Target, cellular retinoic acid-binding protein 1: MPADFNGKWTLESSDKFEDYLKTLNIDFATRKIAISLSQTKVIVQDGDKFDFKTLSTFRNYEHAFTVGVEWDEYTKGLDNRHVKSLVRWEGDTLVCTQKGEKCNRGWKHWIEGDKLYLELTCEDVICVQVFKRK

Starting nanobody: QVQLQESGGGLVQPGGSLRLSCAASGFTVIFHLVSWVRQAPGEGREWVSSILPGSDMTFYAKSVKGRFTIARDNVKNTLYLLMDSLKSDDTAVYYCAKTDLDKYGGSESWGQGTQVTVSS

A model of the two together, with the target as the first chain:
């Protein structure tokens, strides 16, 4: 069964997000704003093609990718780094590696029940965010 | 040189009000992320509020939301914190800060702070 990520997802919980932002060298004020925000993730999926938007009152992030196609990602408005990003399927999980200055950087998205999970990794830090369908 | 000078602190009774000011020089307040941060004795720094560059979008810590208002005056190049319904837990040194967002993770410039004491 292919996973269906399409839809609008509202952040329900977040664990270790400030620690993750610290590994990216995000400043104190920006980290505090970021962890205080409600976030809405809007995902458009057409087979292996995706458009992800993360919306908040502070900043919006958007990136588009095709599974299996490496791209040059500029993390504009987060840590402003250039990374080589590649997304693969591992079962029904989207797994992204982000190669650049920071070691062990990447993310995973998967669905369990009616919840969307995001795991963010960088260096020693693993952040888990849980979203509910809007 | 970037300078931030806070003023307006003082001693106030619980339930009272104060307005803090931060006079800025060496940069233009409307073009930067500017914030209020406070530090009580023996505690780490606690973010209080921020206002975004080029907009009126404001953000508040849960502990002060509904009681504090951040504002800026672009003519005077000054940041304000309007504090209402003050509680003893609000006793701290209050700093204004400028965040430079164009670097990896940004960097911050701070003022010297102004003491707010809320005592019964």
């Amino acid at each position: 069964m292919p996973a269906d990520f399409n839809g609008k997802w509202t952040l329900e919980s977040s664990d270790k997000f400030e620690d993750y932002l610290k590994t990216l060298n995000i400043d104190f004020a920006t980290r505090k704003i970021a962890i205080s925000l409600s976030q809405t993730k809007v995902i458009v999926q057409d087979g292996d093609k995706f458009d992800f938007k993360t919306l908040s009152t502070f900043r919006n992030y958007e990136h588009a990718f095709t599974v299996g196609v490496e791209w040059d990602e500029y993390t504009k408005g987060l840590d402003n780094r250039h990374v080589k990003s590649l997304v693969r399927w591992e079962g029904d999980t989207l797994v992204c590696t982000q190669k650049g200055e920071k070691c062990n950087r990447g993310w995973k998205h998967w669905i369990e029940g009616d919840k969307l999970y995001l795991e963010l990794t960088c260096e020693d830090v693993i952040c888990v965010q849980v979203f509910k369908r809007k | 040189q970037v300078q931030l000078q806070e003023s307006g602190g003082g001693l106030v009774q619980p339930g009272g009000s104060l307005r803090l000011s931060c006079a800025a020089s060496g940069f233009t307040v409307i073009f930067h992320l500017v914030s209020w941060v406070r530090q009580a004795p023996g505690e780490g720094r606690e973010w209080v509020s921020s206002i975004l560059p080029g907009s009126d979008m404001t953000f508040y810590a849960k502990s002060v939301k509904g009681r504090f208002t951040i504002a800026r005056d672009n003519v005077k190049n000054t940041l304000y914190l309007l504090m209402d319904s003050l509680k003893s837990d609000d006793t701290a040194v209050y700093y204004c800060a400028k965040t430079d967002l164009d670097k990896y993770g940004g960097s911050e410039s701070w003022g010297q702070g102004t003491q707010v004491t809320v005592s019964s």

The site centres on a helical stretch of the target that presents F28, A29, K32 and I33. Beside it lie loops carrying N25 and D27, T57 to R59, and D79, which leads into the strand residues N80 and R81. The binder's framework residues V37, R45 and W47 gather around target F28, its CDR2 lies against target F58, and its CDR3 reaches from target D27 to R81. Numbering is sequential along each chain, with no antibody scheme. All structures and outcomes here come from a structural model and are plausible predictions, untested by experiment. Mutations are always in the binder.

The first mutant is S50→W + G105→K. In CDR2, S50 rests against target I33, while G105 in CDR3 grazes target N25, I26, D27 and D79. Predicted binding is much weaker than for the starting design. No reliable pose emerges, so the cause is uncertain, though either large side chain may lack room.

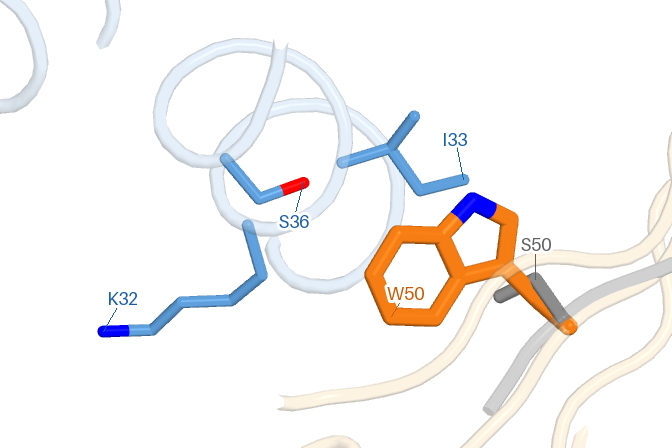
S50→W near target K32, I33 and S36, with the mutant laid onto the earlier pose, the old side chain gray, the new one orange and target residues blue. The close-ups each come from a single predicted structure, whose polar contacts are dashed; the text counts only contacts that most of the models share.

Y104→P replaces a CDR3 tyrosine that lies against target N80 and R81. Predicted affinity is about the same, and the starting design stays. Proline only skims target D79 and N80, but binder W47 gains contact with target A29, and the backbone of binder L101 hydrogen-bonds to target N80. These gains may offset the loss of the aromatic ring.

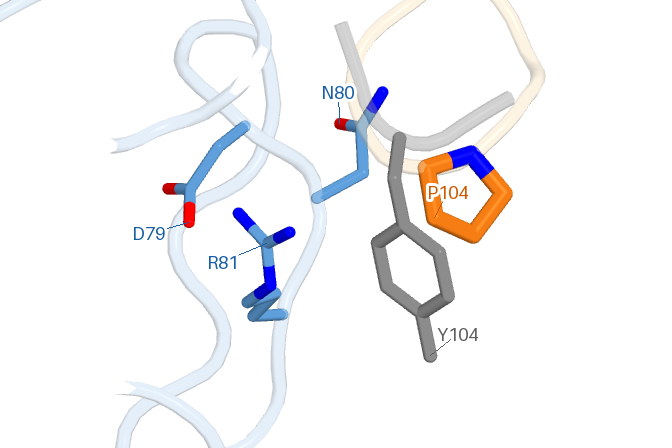
Y104→P beside target D79, N80 and R81.

Y104→K puts a positive charge in place of the same tyrosine, next to target N80 and R81. This is predicted to boost binding, and the mutant becomes the best design so far. Lysine keeps the contact with target R81 and forms a salt bridge with target E101. Binder T99 gains a hydrogen bond to target D27, and binder W47 and L101 make the same gains as with proline. Since those two did not suffice before, the salt bridge is a likely source of the advantage.

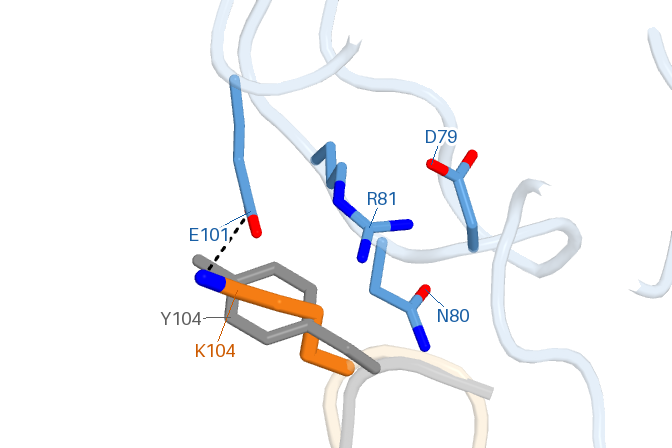
Y104→K with target D79, N80, R81 and E101.

T99→N + G105→L alters two CDR3 residues. T99 hydrogen-bonds to target D27, and the backbone of G105 now pairs with the backbones of target D27 and D79. The combination is computed to be unfavorable. Asparagine keeps its predecessor's bond, but leucine leans on target N25 without the backbone pairing. Binder L101 and K103 also lose their backbone bonds to target N80, and binder R45 leaves target F28. A displaced CDR3 is a plausible cause, although neither mutation is tested alone.

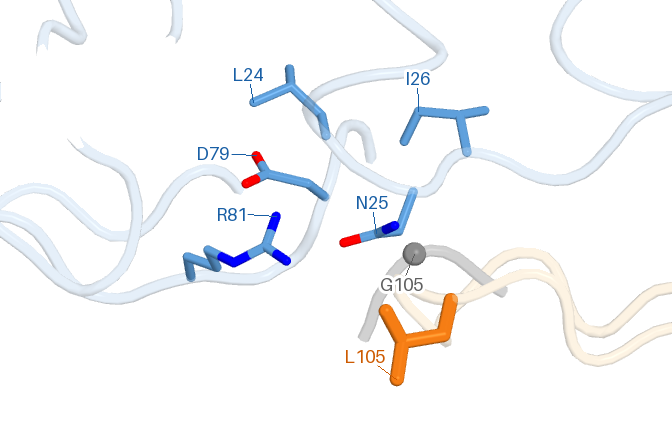
G105→L among target L24, N25, I26, D79 and R81.

In CDR2, L52→Q swaps a leucine that touches target F58 for a polar residue. Predicted binding hardly changes, and leucine is retained. Glutamine hydrogen-bonds to the backbone of target F58, while binder L33 and L101 pick up contacts with target F58 and R59, respectively. The exchange of nonpolar for polar contact appears roughly even.

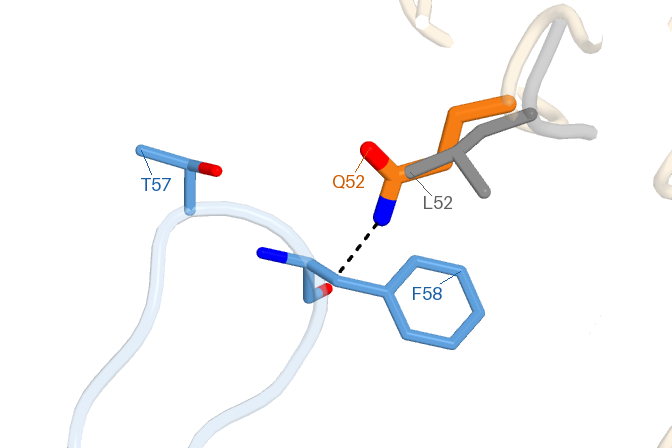
L52→Q next to target T57 and F58.

F31→D + M57→K turns two hydrophobic residues into charged ones. F31 in CDR1 has no lasting contact with the target, and M57 in CDR2 just brushes target T57. Predicted affinity is higher, and both mutations are carried forward. The aspartate still makes no lasting contact, the lysine remains marginal, and binder E108 stops packing against target F28. The contacts do not explain the gain, and neither mutation can be given the credit alone.

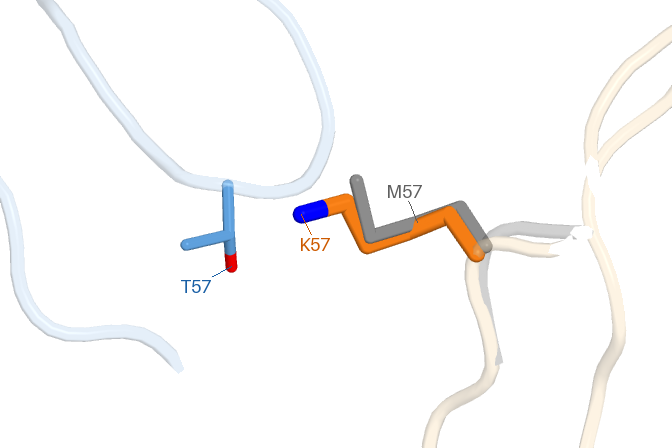
M57→K beside target T57.

V34→M changes a CDR1 residue that does not engage the target. The mutant is expected to bind about as well as the best design so far and is set aside. Methionine does not engage the target either. Binder E108 regains contact with target F28 and a hydrogen bond to the backbone of target A29, apparently to little effect.

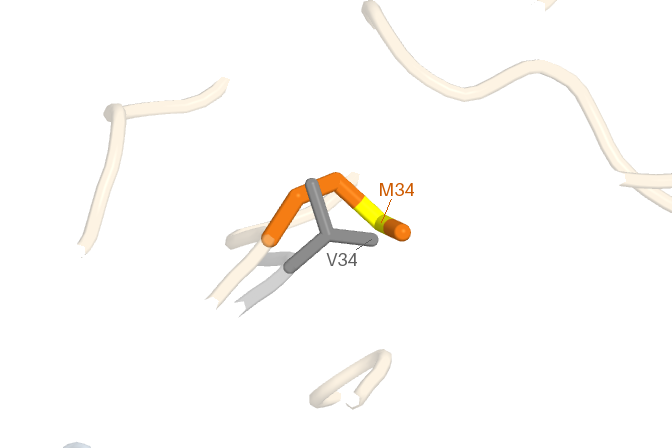
V34→M, with no target residue close enough to be drawn.

G106→M adds a long side chain where CDR3 lightly touches target N25 and D27. The change is computed to be neutral, so glycine stays. Methionine settles against target I26, D27 and T30, but binder G105 loses its backbone bond to target D27. The added packing may simply balance that loss.

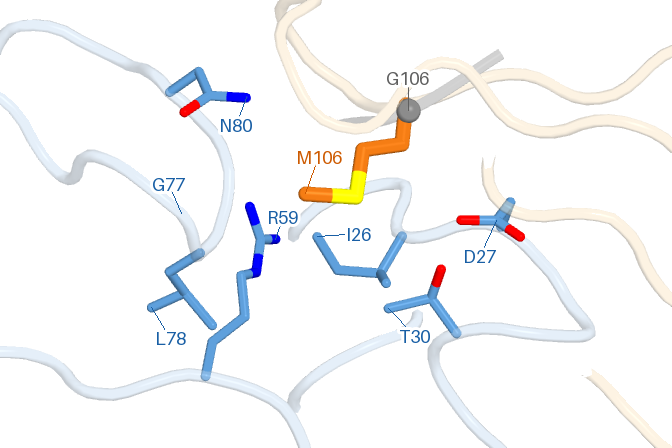
G106→M with target I26, D27, T30, R59, G77, L78 and N80.

L33→K introduces a charge in CDR1, where leucine sits against target I33. Predicted affinity is far lower, and the binder can no longer be placed with confidence. A likely reason is that lysine would have to shed water to sit on this hydrophobic patch, a costly step for a charged group.

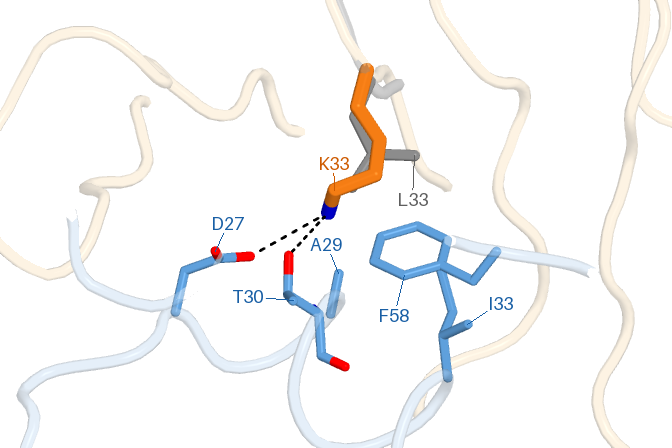
L33→K near target D27, A29, T30, I33 and F58.

G106→T returns to the glycine that skims target N25 and D27, this time with a short side chain bearing a hydroxyl. The mutant is expected to be a stronger binder and becomes the best design so far. Threonine fits against target D27, hydrogen-bonds to both its side chain and its backbone, and pairs backbone to backbone with target N25. Binder L101 also reaches target R59. Binder G105 loses its bond to target D27, as it does with methionine, but here the new hydrogen bonds seem to more than repay it.

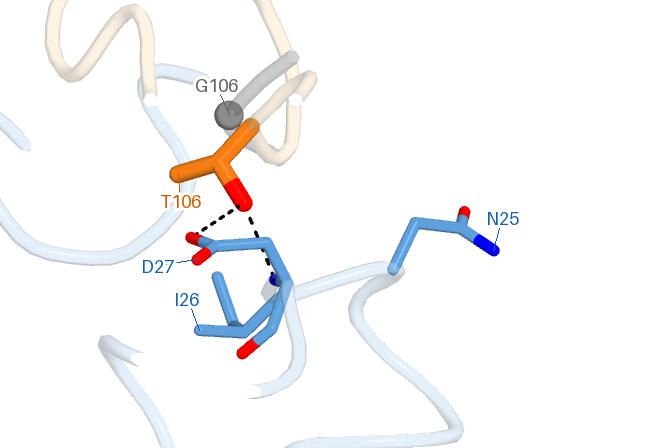
G106→T alongside target N25, I26 and D27.

F59→Y + G105→P spans two loops. In CDR2, F59 contacts target I33, L37, T57 and F58, while G105 holds a backbone bond to target D79. Together the mutations are predicted to diminish binding greatly. Tyrosine keeps the ring's contacts and adds hydrogen bonds to the backbone of target T57 and F58. Proline, which has no amide hydrogen and restricts the backbone, loses the bond to target D79. The salt bridge of binder K104 and the bond from binder T106 to target N25 disappear too. The losses cluster in CDR3, which suggests, without proving, that proline is responsible.

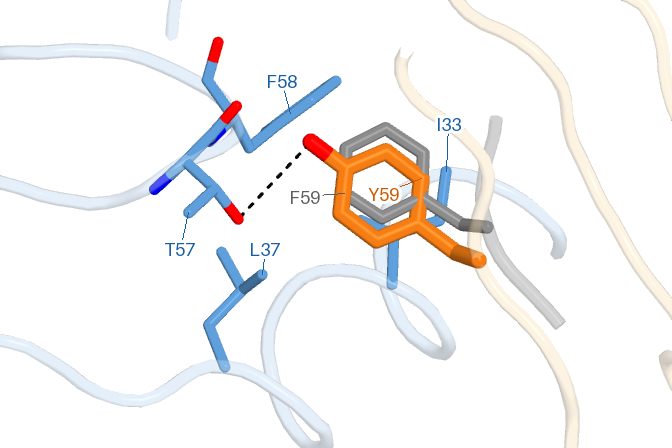
F59→Y with target I33, L37, T57 and F58.

In T99→Y + K103→L, the threonine being replaced hydrogen-bonds to target D27, and the lysine bonds through its backbone to target N80. Predicted binding is far weaker. Tyrosine lies against target D27 and A29 without the hydrogen bond, and leucine makes no lasting contact. Binder L101 loses its bond to target N80, and binder K104 leaves target R81 and E101. Either mutation might shift the loop, for instance if the aromatic ring props it away from the target.

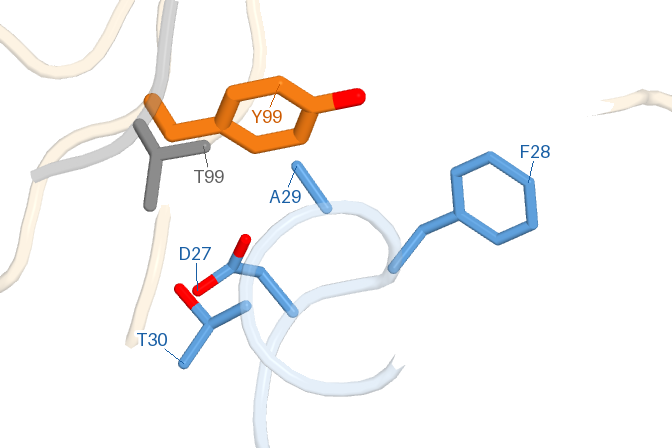
T99→Y beside target D27, F28, A29 and T30.

L33→A + G105→A shortens the leucine on target I33 and adds a methyl group to the glycine bonded to target D79. The result is expected to be a weaker binder. Binder A33 only grazes target A29, and binder A105 has no lasting contact. Binder W47 leaves target A29 and binder T106 loses its bond to target N25, although binder D102 gains a salt bridge with target R59. Lost hydrophobic packing and lost backbone pairing may both contribute.

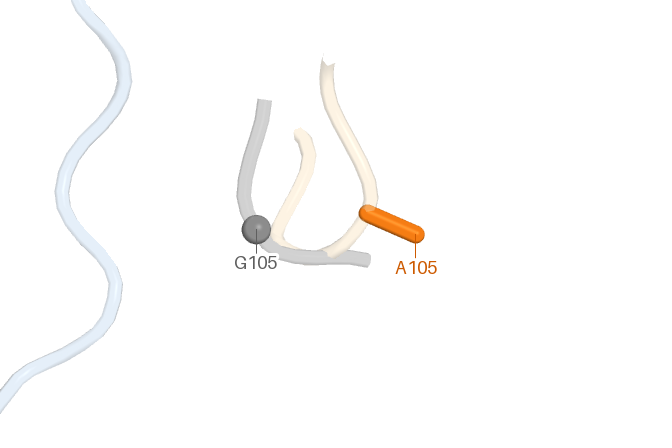
G105→A, with the old binder laid onto the new pose and no target residue close enough to be drawn.

T99→S removes a methyl group from the threonine that both touches and hydrogen-bonds to target D27. Predicted affinity is essentially unchanged, and threonine stays. Serine keeps the hydrogen bond without the packing, and binder L101 gains contact with target T30. The methyl group therefore seems dispensable.

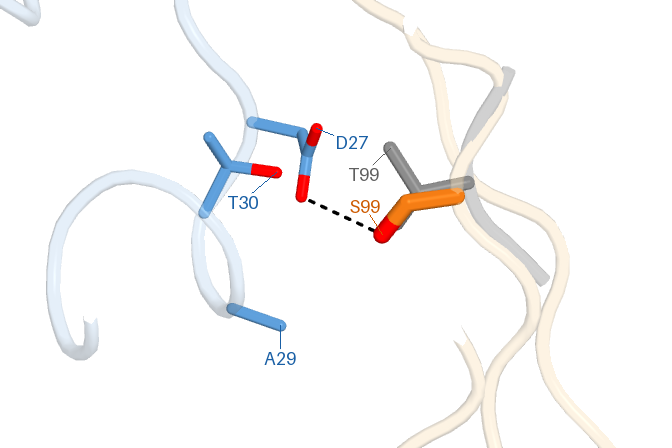
T99→S near target D27, A29 and T30.

L52→F + K103→E enlarges the leucine on target F58 and reverses the charge of the lysine whose backbone bonds to target N80. This pair is computed to be unfavorable. Phenylalanine still touches target F58, but glutamate holds no steady contact. Binder L101 loses its contacts with target R59 and N80, and the salt bridge of binder K104 breaks. New contacts from binder L33, K57 and D102 to target F58, T57 and N80, respectively, apparently do not compensate. A rearranged CDR3 is a plausible cause, though the two mutations cannot be separated.

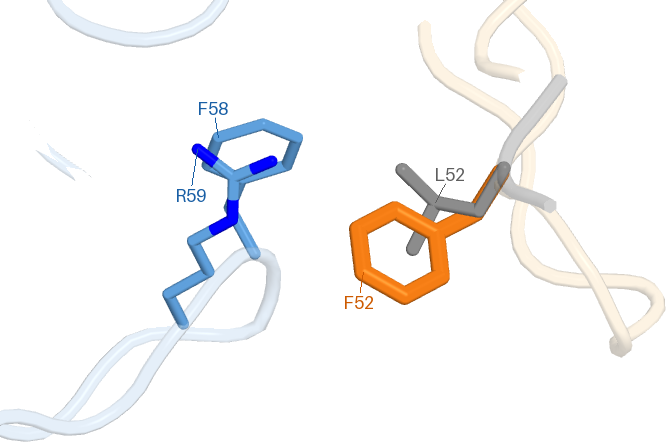
L52→F next to target F58 and R59.

D102→Y puts an aromatic ring in place of a CDR3 aspartate that only brushes target N80. Predicted binding stays about level, and the mutation is not kept. Tyrosine makes only glancing contact with target Y74 and N80, while binder L101 leaves target R59. This position appears to lie at the edge of the interface.

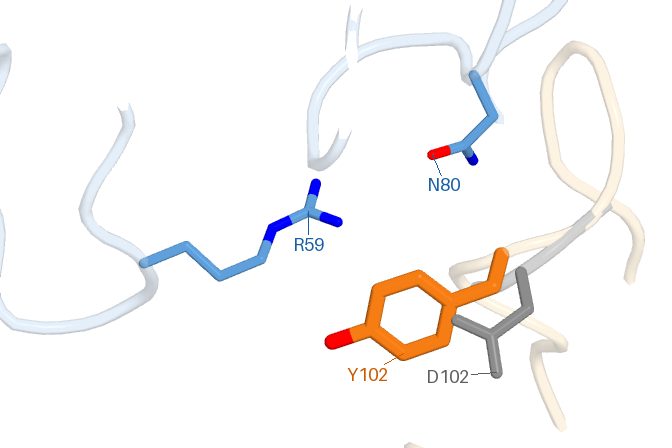
D102→Y with target R59 and N80.

The best design overall carries F31→D + M57→K + Y104→K + G106→T. Its predicted binding is much stronger than that of the starting nanobody, and its interface is modelled with moderate confidence.

Final nanobody: QVQLQESGGGLVQPGGSLRLSCAASGFTVIDHLVSWVRQAPGEGREWVSSILPGSDKTFYAKSVKGRFTIARDNVKNTLYLLMDSLKSDDTAVYYCAKTDLDKKGTSESWGQGTQVTVSS

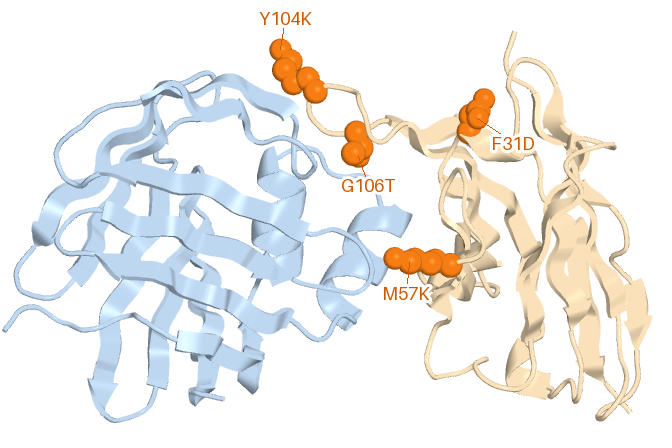
The whole final complex, with the target pale blue, the binder pale orange and the side chains that differ from the start as orange spheres.

The predictions favor a binder that meets the target's helix and nearby F58 with a largely hydrophobic surface. Binder V37, R45 and W47 surround target F28, while binder L33, W47, S50 and F59 cover target I33. The favored design has a sizeable nonpolar side chain at 33, a small one at 50 and an aromatic ring at 59, whereas 52 accepts leucine or glutamine.

On the polar side of the site, the predictions favor hydrogen bonds and a matched charge from CDR3. That means a small hydroxyl-bearing residue at binder 99 and threonine at 106 for target D27, lysine at 104 for target E101, and a backbone free to bond with target N25, D79 and N80. Glycine is the safest choice at binder 105, since every mutant replacing it has weaker predicted binding, although each also carries a second mutation. The predictions argue against lysine at binder 33 and, less certainly, against large rings at 50 or 99 and replacements of K103. Extra contacts elsewhere do not seem to make up for pulling CDR3 away from its polar partners.